# Substitutions in a minibinder against adenosylcobinamide amidohydrolase

The target is adenosylcobinamide amidohydrolase from Nitrospira sp. KM1.

Target sequence: MTAVALKQLVTASERVGRFSVMCFCTVGVTNAVRAGESASHTGSPKQRDQTGTINVILVTNACLSRSAMVGAVQVATESKTATLLECRVPSSSGKHMATGTGTDAVVIASSGHGPKVSYSGTHTIIGSIIGRLVANCVYEGLQRSSRWQHNLRPSKAR

Starting binder: DEDEVEKFIKALIKQLSSAASKKDSDSFAIAVDRVFRSLFPNDDGGYHFIVTSDDGARIFRRD

In silico complex, binder last:
């Protein structure tokens, strides 16, 4: 089940079988960057506030192994990046579609007692939940941010 | 309680915004703990978390 209610904080949750995951997200893309583009002469501004960064916080009852926690970060990052590309968020250079910001954060909090999970890739139940929640939360956070919409060309925005 | 979760999530995000790497992993872990306990009040086991950001990655465990 997914809920979107808060102005700057986007919240969503989903339960599949024994697994429950909640996602909390704030989206700011004033300092958006494309992974792999050249750093500017001053670098990206170190703005970690909500206007210049994407924060993803995932909390689950699943007991993720350490490797599964790393996999969950990878899936969350993939989902965030895919959503930014799908929404055609421009990098601050204007030369690329962005994949994130330089200050993005991902937090995964996992139970020590709940259902054990050794794998969290996109093909697993927990990975698919993470992918959906992050995509939905990032998309909704972008819709609440007026700045990226001013940078989109109507003929390229879908 | 939803208001409690939102309060602690905002505190957690504020920590992320303030370059928490300078100092205070205990303060960050406290915020994560309060969020976790609010969401899963019946889970009496430990928990662990990972944080990744431009300051690096950290893994914490509470038993």
């Amino acid at each position: 089940m997914t809920a979107v209610a808060l102005k700057q904080l986007v919240t969503a949750s989903e339960r599949v079988g024994r697994f429950s995951v909640m996602c909390f997200c704030t989206v700011g893309v004033t300092n958006a960057v494309r992974a792999g583009e050249s750093a500017s002469h001053t670098g990206s501004p170190k703005q970690r506030d909500q206007t210049g960064t994407i924060n993803v916080i995932l909390v689950t009852n699943a007991c993720l192994s350490r490797s599964a926690m790393v996999g969950a970060v990878q899936v969350a990052t993939e989902s965030k990046t895919a959503t930014l590309l799908e929404c055609r968020v421009p990098s601050s250079s204007g030369k690329h579609m962005a994949t994130g910001t330089g200050t993005d954060a991902v937090v995964i909090a996992s139970s020590g007692h709940g259902p054990k999970v050794s794998y969290s890739g996109t093909h697993t139940i927990i990975g698919s939940i993470i992918g959906r929640l992050v995509a939905n939360c990032v998309y909704e956070g972008l819709q609440r941010s007026s700045r990226w919409q001013h940078n989109l060309r109507p003929s390229k925005a879908r | 309680d939803e208001d409690e979760v939102e309060k602690f999530i905002k505190a957690l995000i504020k920590q992320l915004s303030s370059a928490a790497s300078k100092k205070d992993s205990d303060s960050f872990a406290i915020a994560v703990d309060r969020v976790f306990r609010s969401l899963f009040p019946n889970d009496d086991g430990g928990y662990h978390f990972i944080v990744t950001s431009d300051d690096g990655a950290r893994i914490f465990r509470r038993d």

Every structure and binding outcome here comes from computation, not from experiment.

## 1. What do A20L and F36M do?

Binder A20 makes no lasting contact, while F36, in helix 2, rests against target V59, S110 and S111. Predicted binding is weaker, so the starting design remains the current lead. L20 reaches target N55 and A105, and M36 trades S111 for A109. Binder L16 also loses target V107, so the new contacts may come at the expense of existing ones.

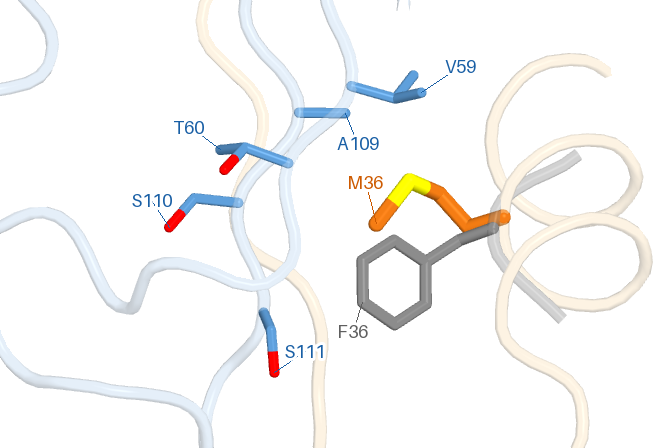
F36M near target V59, A109, S110 and S111, with the old side chain gray, the new one orange and target residues blue. Each close-up shows one of several predicted models, with close polar atoms joined by dashes; a bond that most other predictions lack is treated as absent in the text.

## 2. How do S17L and F28M fare?

Binder S17 grazes target R48, and F28 grazes V107. The mutant has weaker predicted binding. M28 stays marginal, while L17 meets target T26, N55 and I57. Binder V5 and I9 lose contacts, suggesting that helix 1 shifts to fit the leucine.

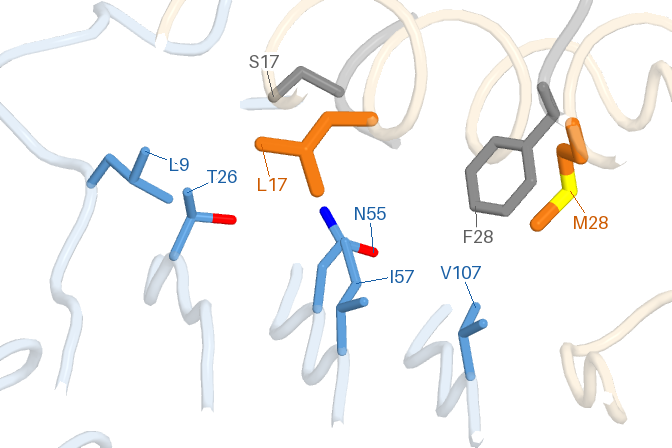
S17L and F28M near target T26, N55, I57 and V107, with the old binder overlaid on the new pose.

## 3. What follows from L12F and D44E?

Binder L12 leans on target I57, and D44 has no regular partner. Predicted binding weakens. F12 adds target V107 and E44 brushes H113, but binder L16 loses target N55 and A105, perhaps crowded by the ring.

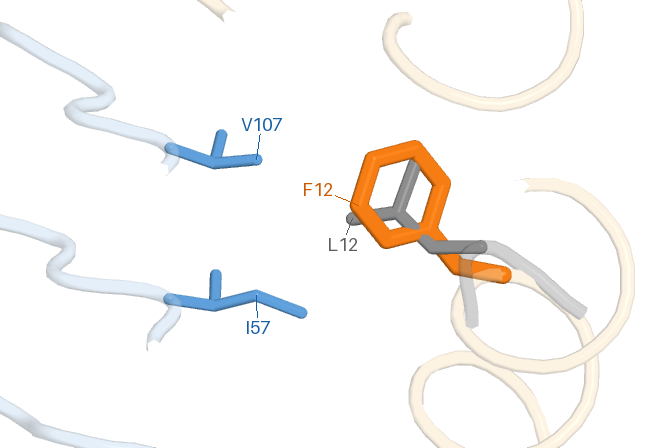
L12F beside target I57 and V107.

## 4. What happens with L39R and F40Q?

Binder L39 covers target M22, F24 and V59, while F40 lies against V59, T60 and N61. Predicted binding is far weaker, and the mutant cannot be placed reliably. Charged and polar groups probably suit this largely nonpolar patch poorly, though their separate effects are unknown.

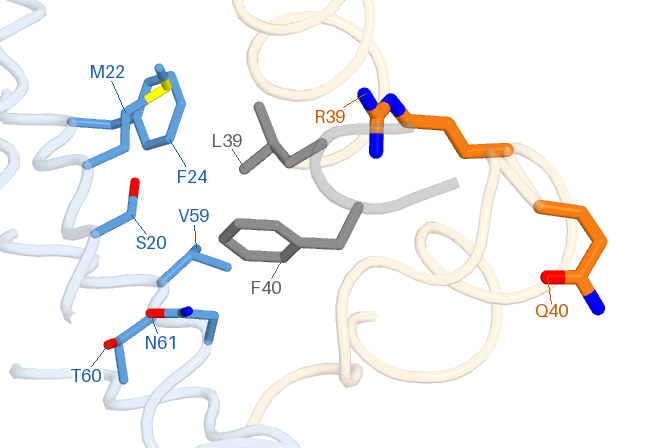
L39R and F40Q overlaid on the earlier pose, near target M22, F24, V59, T60 and N61.

## 5. What is the effect of L16K and I50E?

Binder L16 touches target N55, A105 and V107. I50, in the binder's strand, touches target M69, V73 and I108 and pairs with the I108 backbone. The result is far weaker predicted binding. The pose shifts: K16 retains only target A105, and E50 pairs with S110 instead. Burying charges among nonpolar side chains is probably too costly.

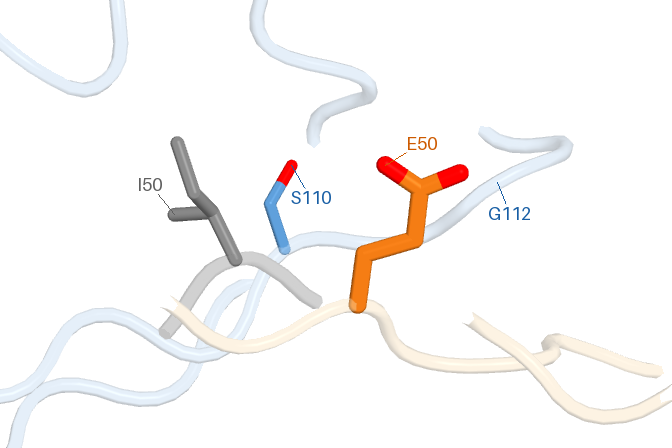
I50E near target S110 and G112, with the old binder overlaid on the new pose.

## 6. What does S17F do alone?

Binder S17, in helix 1, only skims target R48. Predicted binding becomes far weaker. F17 spreads across target L9, F24, C25, T26, N55 and I57, but binder V5 and I9 lose contacts, as with S17L. The ring apparently reaches this patch only by displacing the helix.

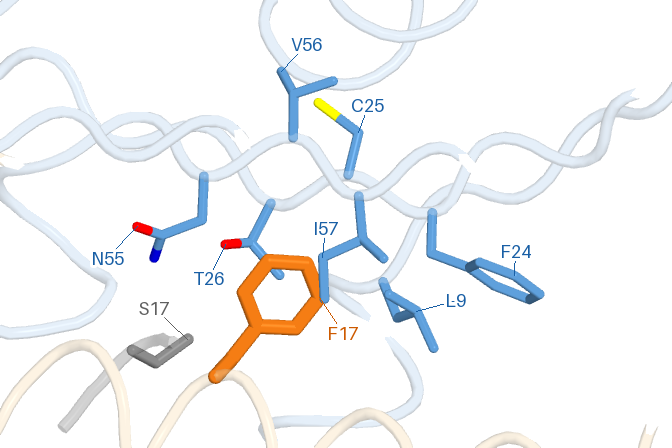
S17F near target L9, F24, T26 and I57, with the old binder overlaid on the new pose.

## 7. How do L39D and T52I behave together?

Binder L39 sits on target M22, F24 and V59, while T52 touches V73 and pairs with the V106 backbone. This mutant's predicted binding is far weaker. I52 preserves the threonine's contacts, whereas D39 loses the leucine's, making the short, charged aspartate the likelier cause.

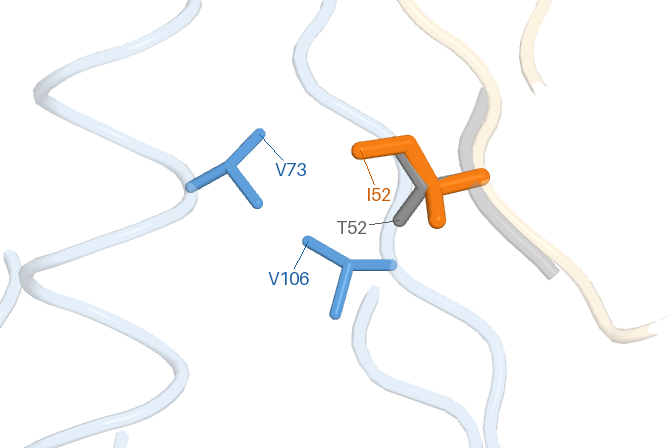
T52I beside target V73 and V106.

## 8. What comes of I9W?

Binder I9 nestles against target L9, F24 and I57. With tryptophan, predicted binding is far weaker, and no dependable pose emerges. The indole is probably too bulky for this space.

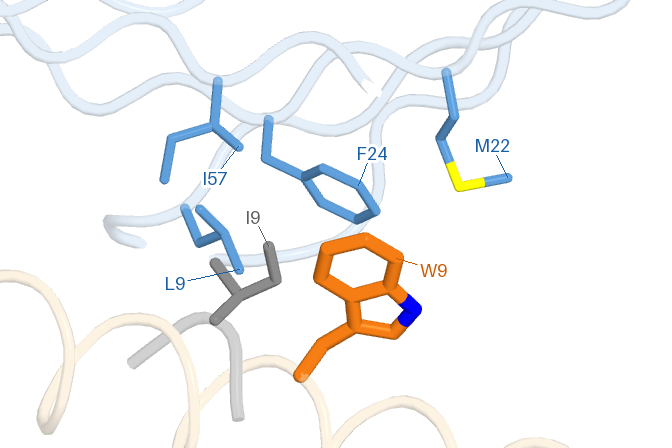
I9W overlaid on the earlier pose, near target L9, M22, F24 and I57.

## 9. What does D44L change?

Binder D44 sits in a loop without a lasting target partner. Predicted binding is essentially unchanged, and the substitution is not kept. L44 finds no partner either, so this position probably contributes little.

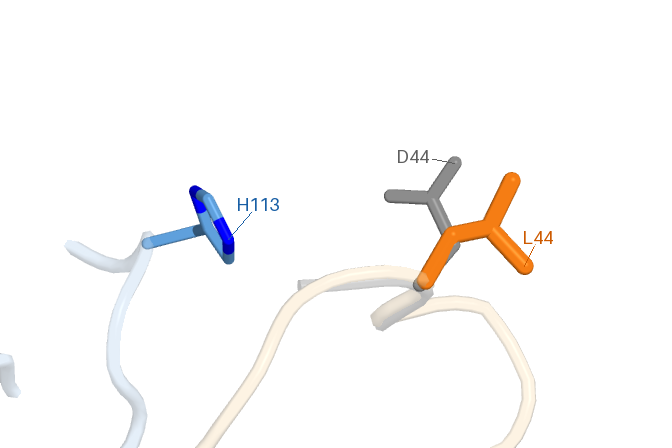
D44L near target H113.

## 10. What do I13F and S21Y do?

Binder I13 touches target I57, while S21 stays clear of the target. Predicted binding is stronger, and this mutant becomes the current lead. Y21 remains unengaged, but F13 spans target L9, F24, C25, T26, N55 and I57. F17 reached the same patch, yet here binder V5 and I9 keep their contacts. Position 13 seems better placed to supply the ring, although the substitutions are not tested separately.

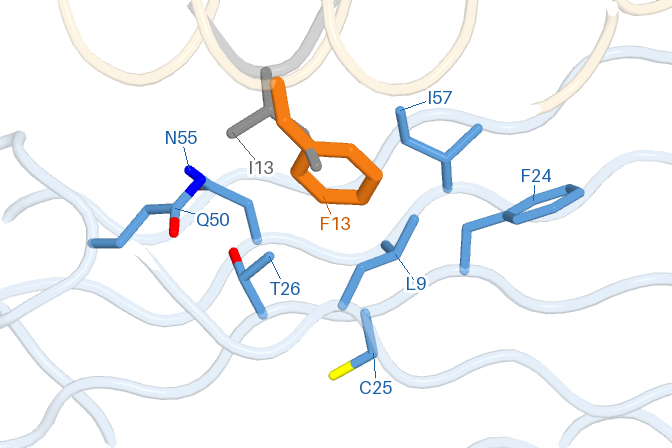
I13F among target L9, F24, C25, T26, N55 and I57.

## 11. How do I50L and V51I fare?

In the current lead, binder I50 touches target M69 and I108, and V51 touches V107. Predicted binding holds about level, and neither substitution is kept. L50 loses side-chain contact with target I108 but retains M69 and the backbone pairing, while I51 keeps V107. The strand seems to tolerate similar aliphatic residues.

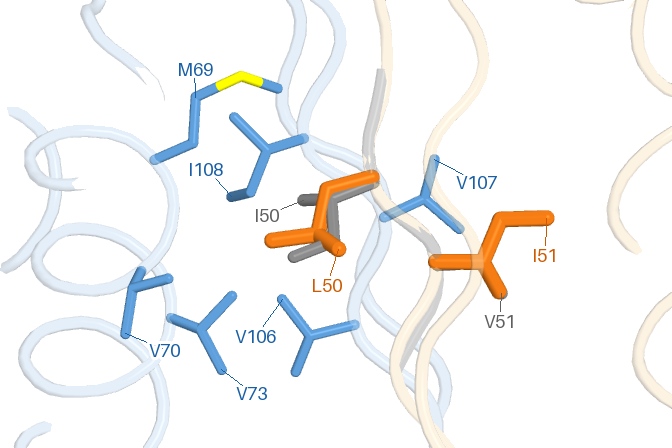
I50L and V51I near target M69, V107 and I108.

## 12. What happens with S53N?

Binder S53, just past the strand, lies against target A105. There is little change in predicted binding, so serine stays. N53 makes the same contact, suggesting that either small polar residue serves.

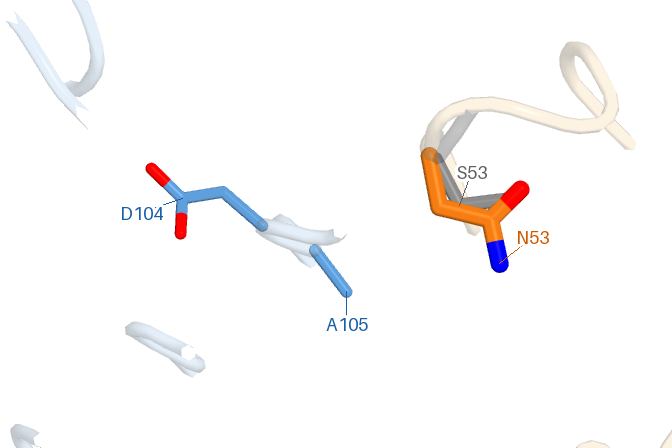
S53N beside target D104 and A105.

## 13. What is the effect of F49V?

Binder F49 rests on target A109. Valine gives stronger predicted binding and joins the current lead. V49 touches the same residue, so the contacts offer no clear explanation. Valine's preference for strands may help.

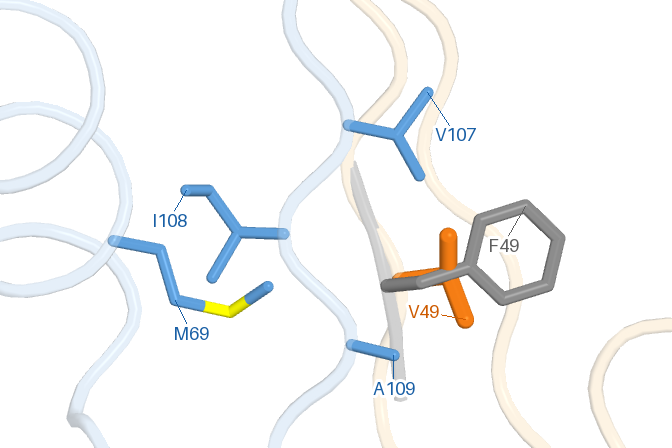
F49V near target V107, I108 and A109.

## 14. What follows from G46D?

Binder G46 forms a backbone hydrogen bond with target G112. Predicted binding turns weaker. D46 keeps that bond and adds one to target H113, while binder F36 loses target S110. The loop may need glycine's conformational freedom more than an extra bond.

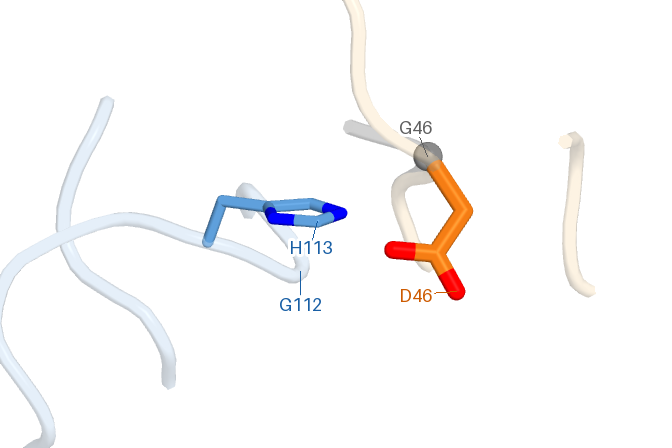
G46D beside target G112 and H113.

## 15. What do D43T and T52P do?

Binder D43 hydrogen-bonds to target S111, while T52 touches V73 and bonds to the V106 backbone. Predicted binding is far weaker. T43 merely brushes target S111 and H113, and P52 loses the threonine's contacts. Proline lacks a backbone NH and probably disrupts strand pairing, though both losses may matter.

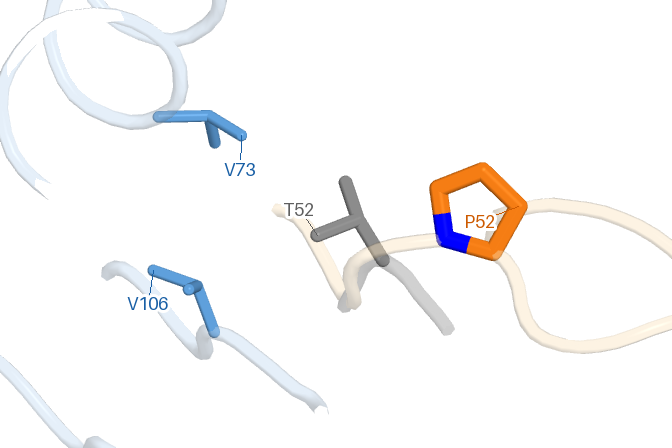
T52P near target V73 and V106.

## 16. How do L39F and D55A fare?

Binder L39 contacts target M22, F24 and V59, while D55 has no stable partner in the current lead. Weaker predicted binding follows. A55 grazes target R48, F39 loses V59, and binder V5 loses target F24. The ring may fit less well than leucine, though removing a negative charge near target R48 could also count.

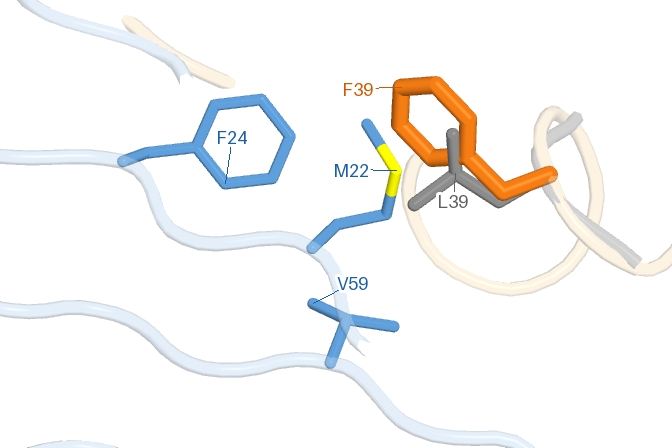
L39F near target M22, F24 and V59.

## 17. What comes of A11E and Y47W?

Binder A11 does not engage the target, and Y47 lightly touches target S110, S111 and G112. Predicted binding grows stronger, and both substitutions enter the current lead. E11 remains unengaged and W47 stays peripheral. Small gains and losses elsewhere leave the result unexplained by contacts.

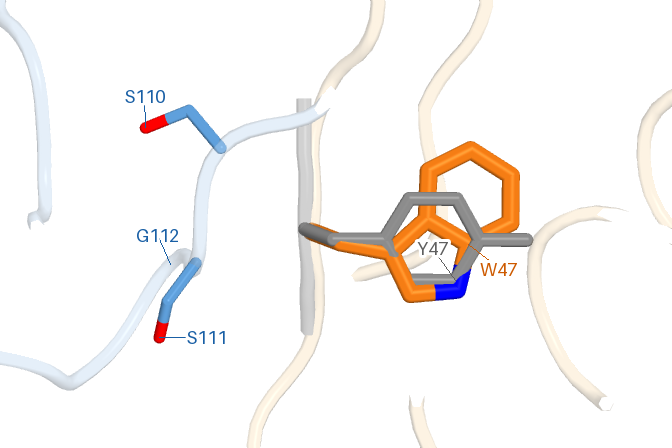
Y47W near target S110, S111 and G112.

## 18. What happens with H48S and V51I?

Binder H48 touches target M69, hydrogen-bonds to L64 and S110, and pairs with the S110 backbone, while V51 touches V107. Predicted binding stays about the same, and the current lead is retained. S48 keeps only target M69 and the backbone pairing, and I51 keeps V107. The histidine's side-chain bonds appear dispensable here.

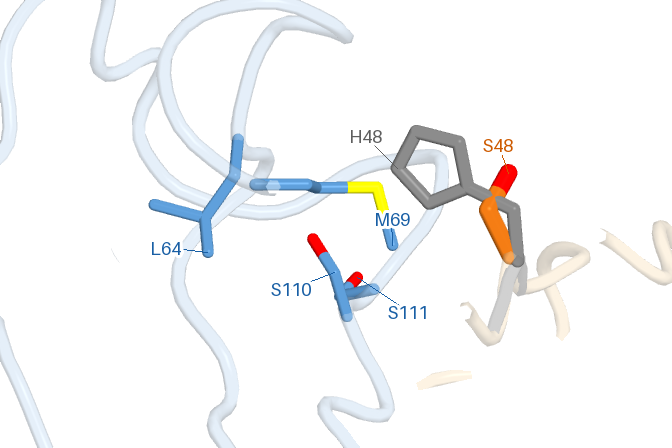
H48S near target L64, M69 and S110.

## 19. What do F40L and H48S do together?

Binder F40 lies against target T60 and N61, while H48 engages L64, M69 and S110. Predicted binding is far weaker. L40 loses target T60, and S48 again sheds the histidine's side-chain bonds. Since H48S is tolerated alongside V51I, the loss of the F40 ring is the likelier cause, alone or in combination.

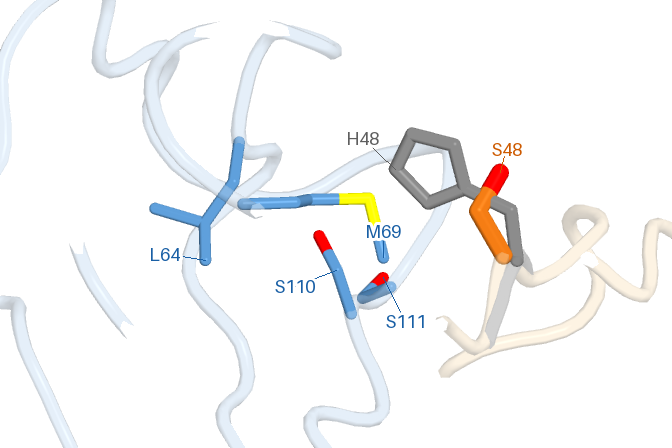
H48S in the F40L mutant, near target L64, M69 and S110.

## What does this target want from a binder?

The best design comes from mutant 17 and carries A11E, I13F, S21Y, Y47W and F49V. Its predicted binding is far stronger than the starting design's, and its interface is modelled with confidence.

Final binder: DEDEVEKFIKELFKQLSSAAYKKDSDSFAIAVDRVFRSLFPNDDGGWHVIVTSDDGARIFRRD

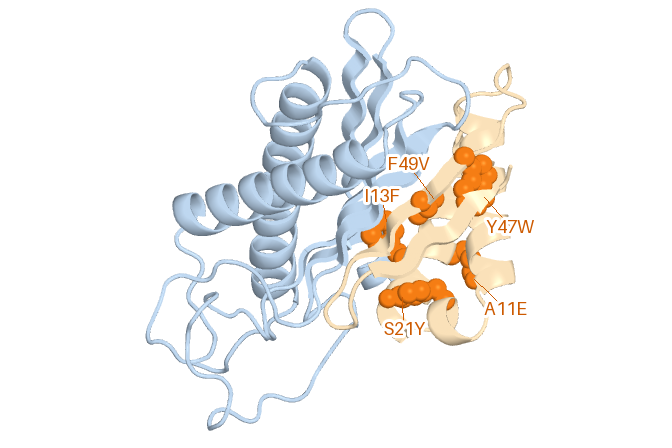
The final complex, with the target pale blue, the binder pale orange and side chains that differ from the start as orange spheres.

The predictions favor a binder strand whose backbone pairs with the target, joining binder positions 46, 48, 50 and 52 to target G112, S110, I108 and V106. Glycine is preferred at 46, valine at 49, and aliphatic residues at 50 and 51. Binder positions 44, 48 and 53 show some latitude, and D54 and D55 form salt bridges with target R48.

They also favor closely fitted nonpolar side chains over the target's sheet. Binder I9, L12, F13 and L16 together cover target L9, F24, I57 and V107, with the ring at 13 and a small residue at 17. Binder F36 and L39 cover target V59, and F40 supplies a ring against target T60 and N61.

The models argue against extra bulk at binder positions 9 and 17 and, from paired substitutions, against charge at 16, 39 or 50 and proline at 52. New contacts appear most useful when they leave helix 1 and the strand pairing in place.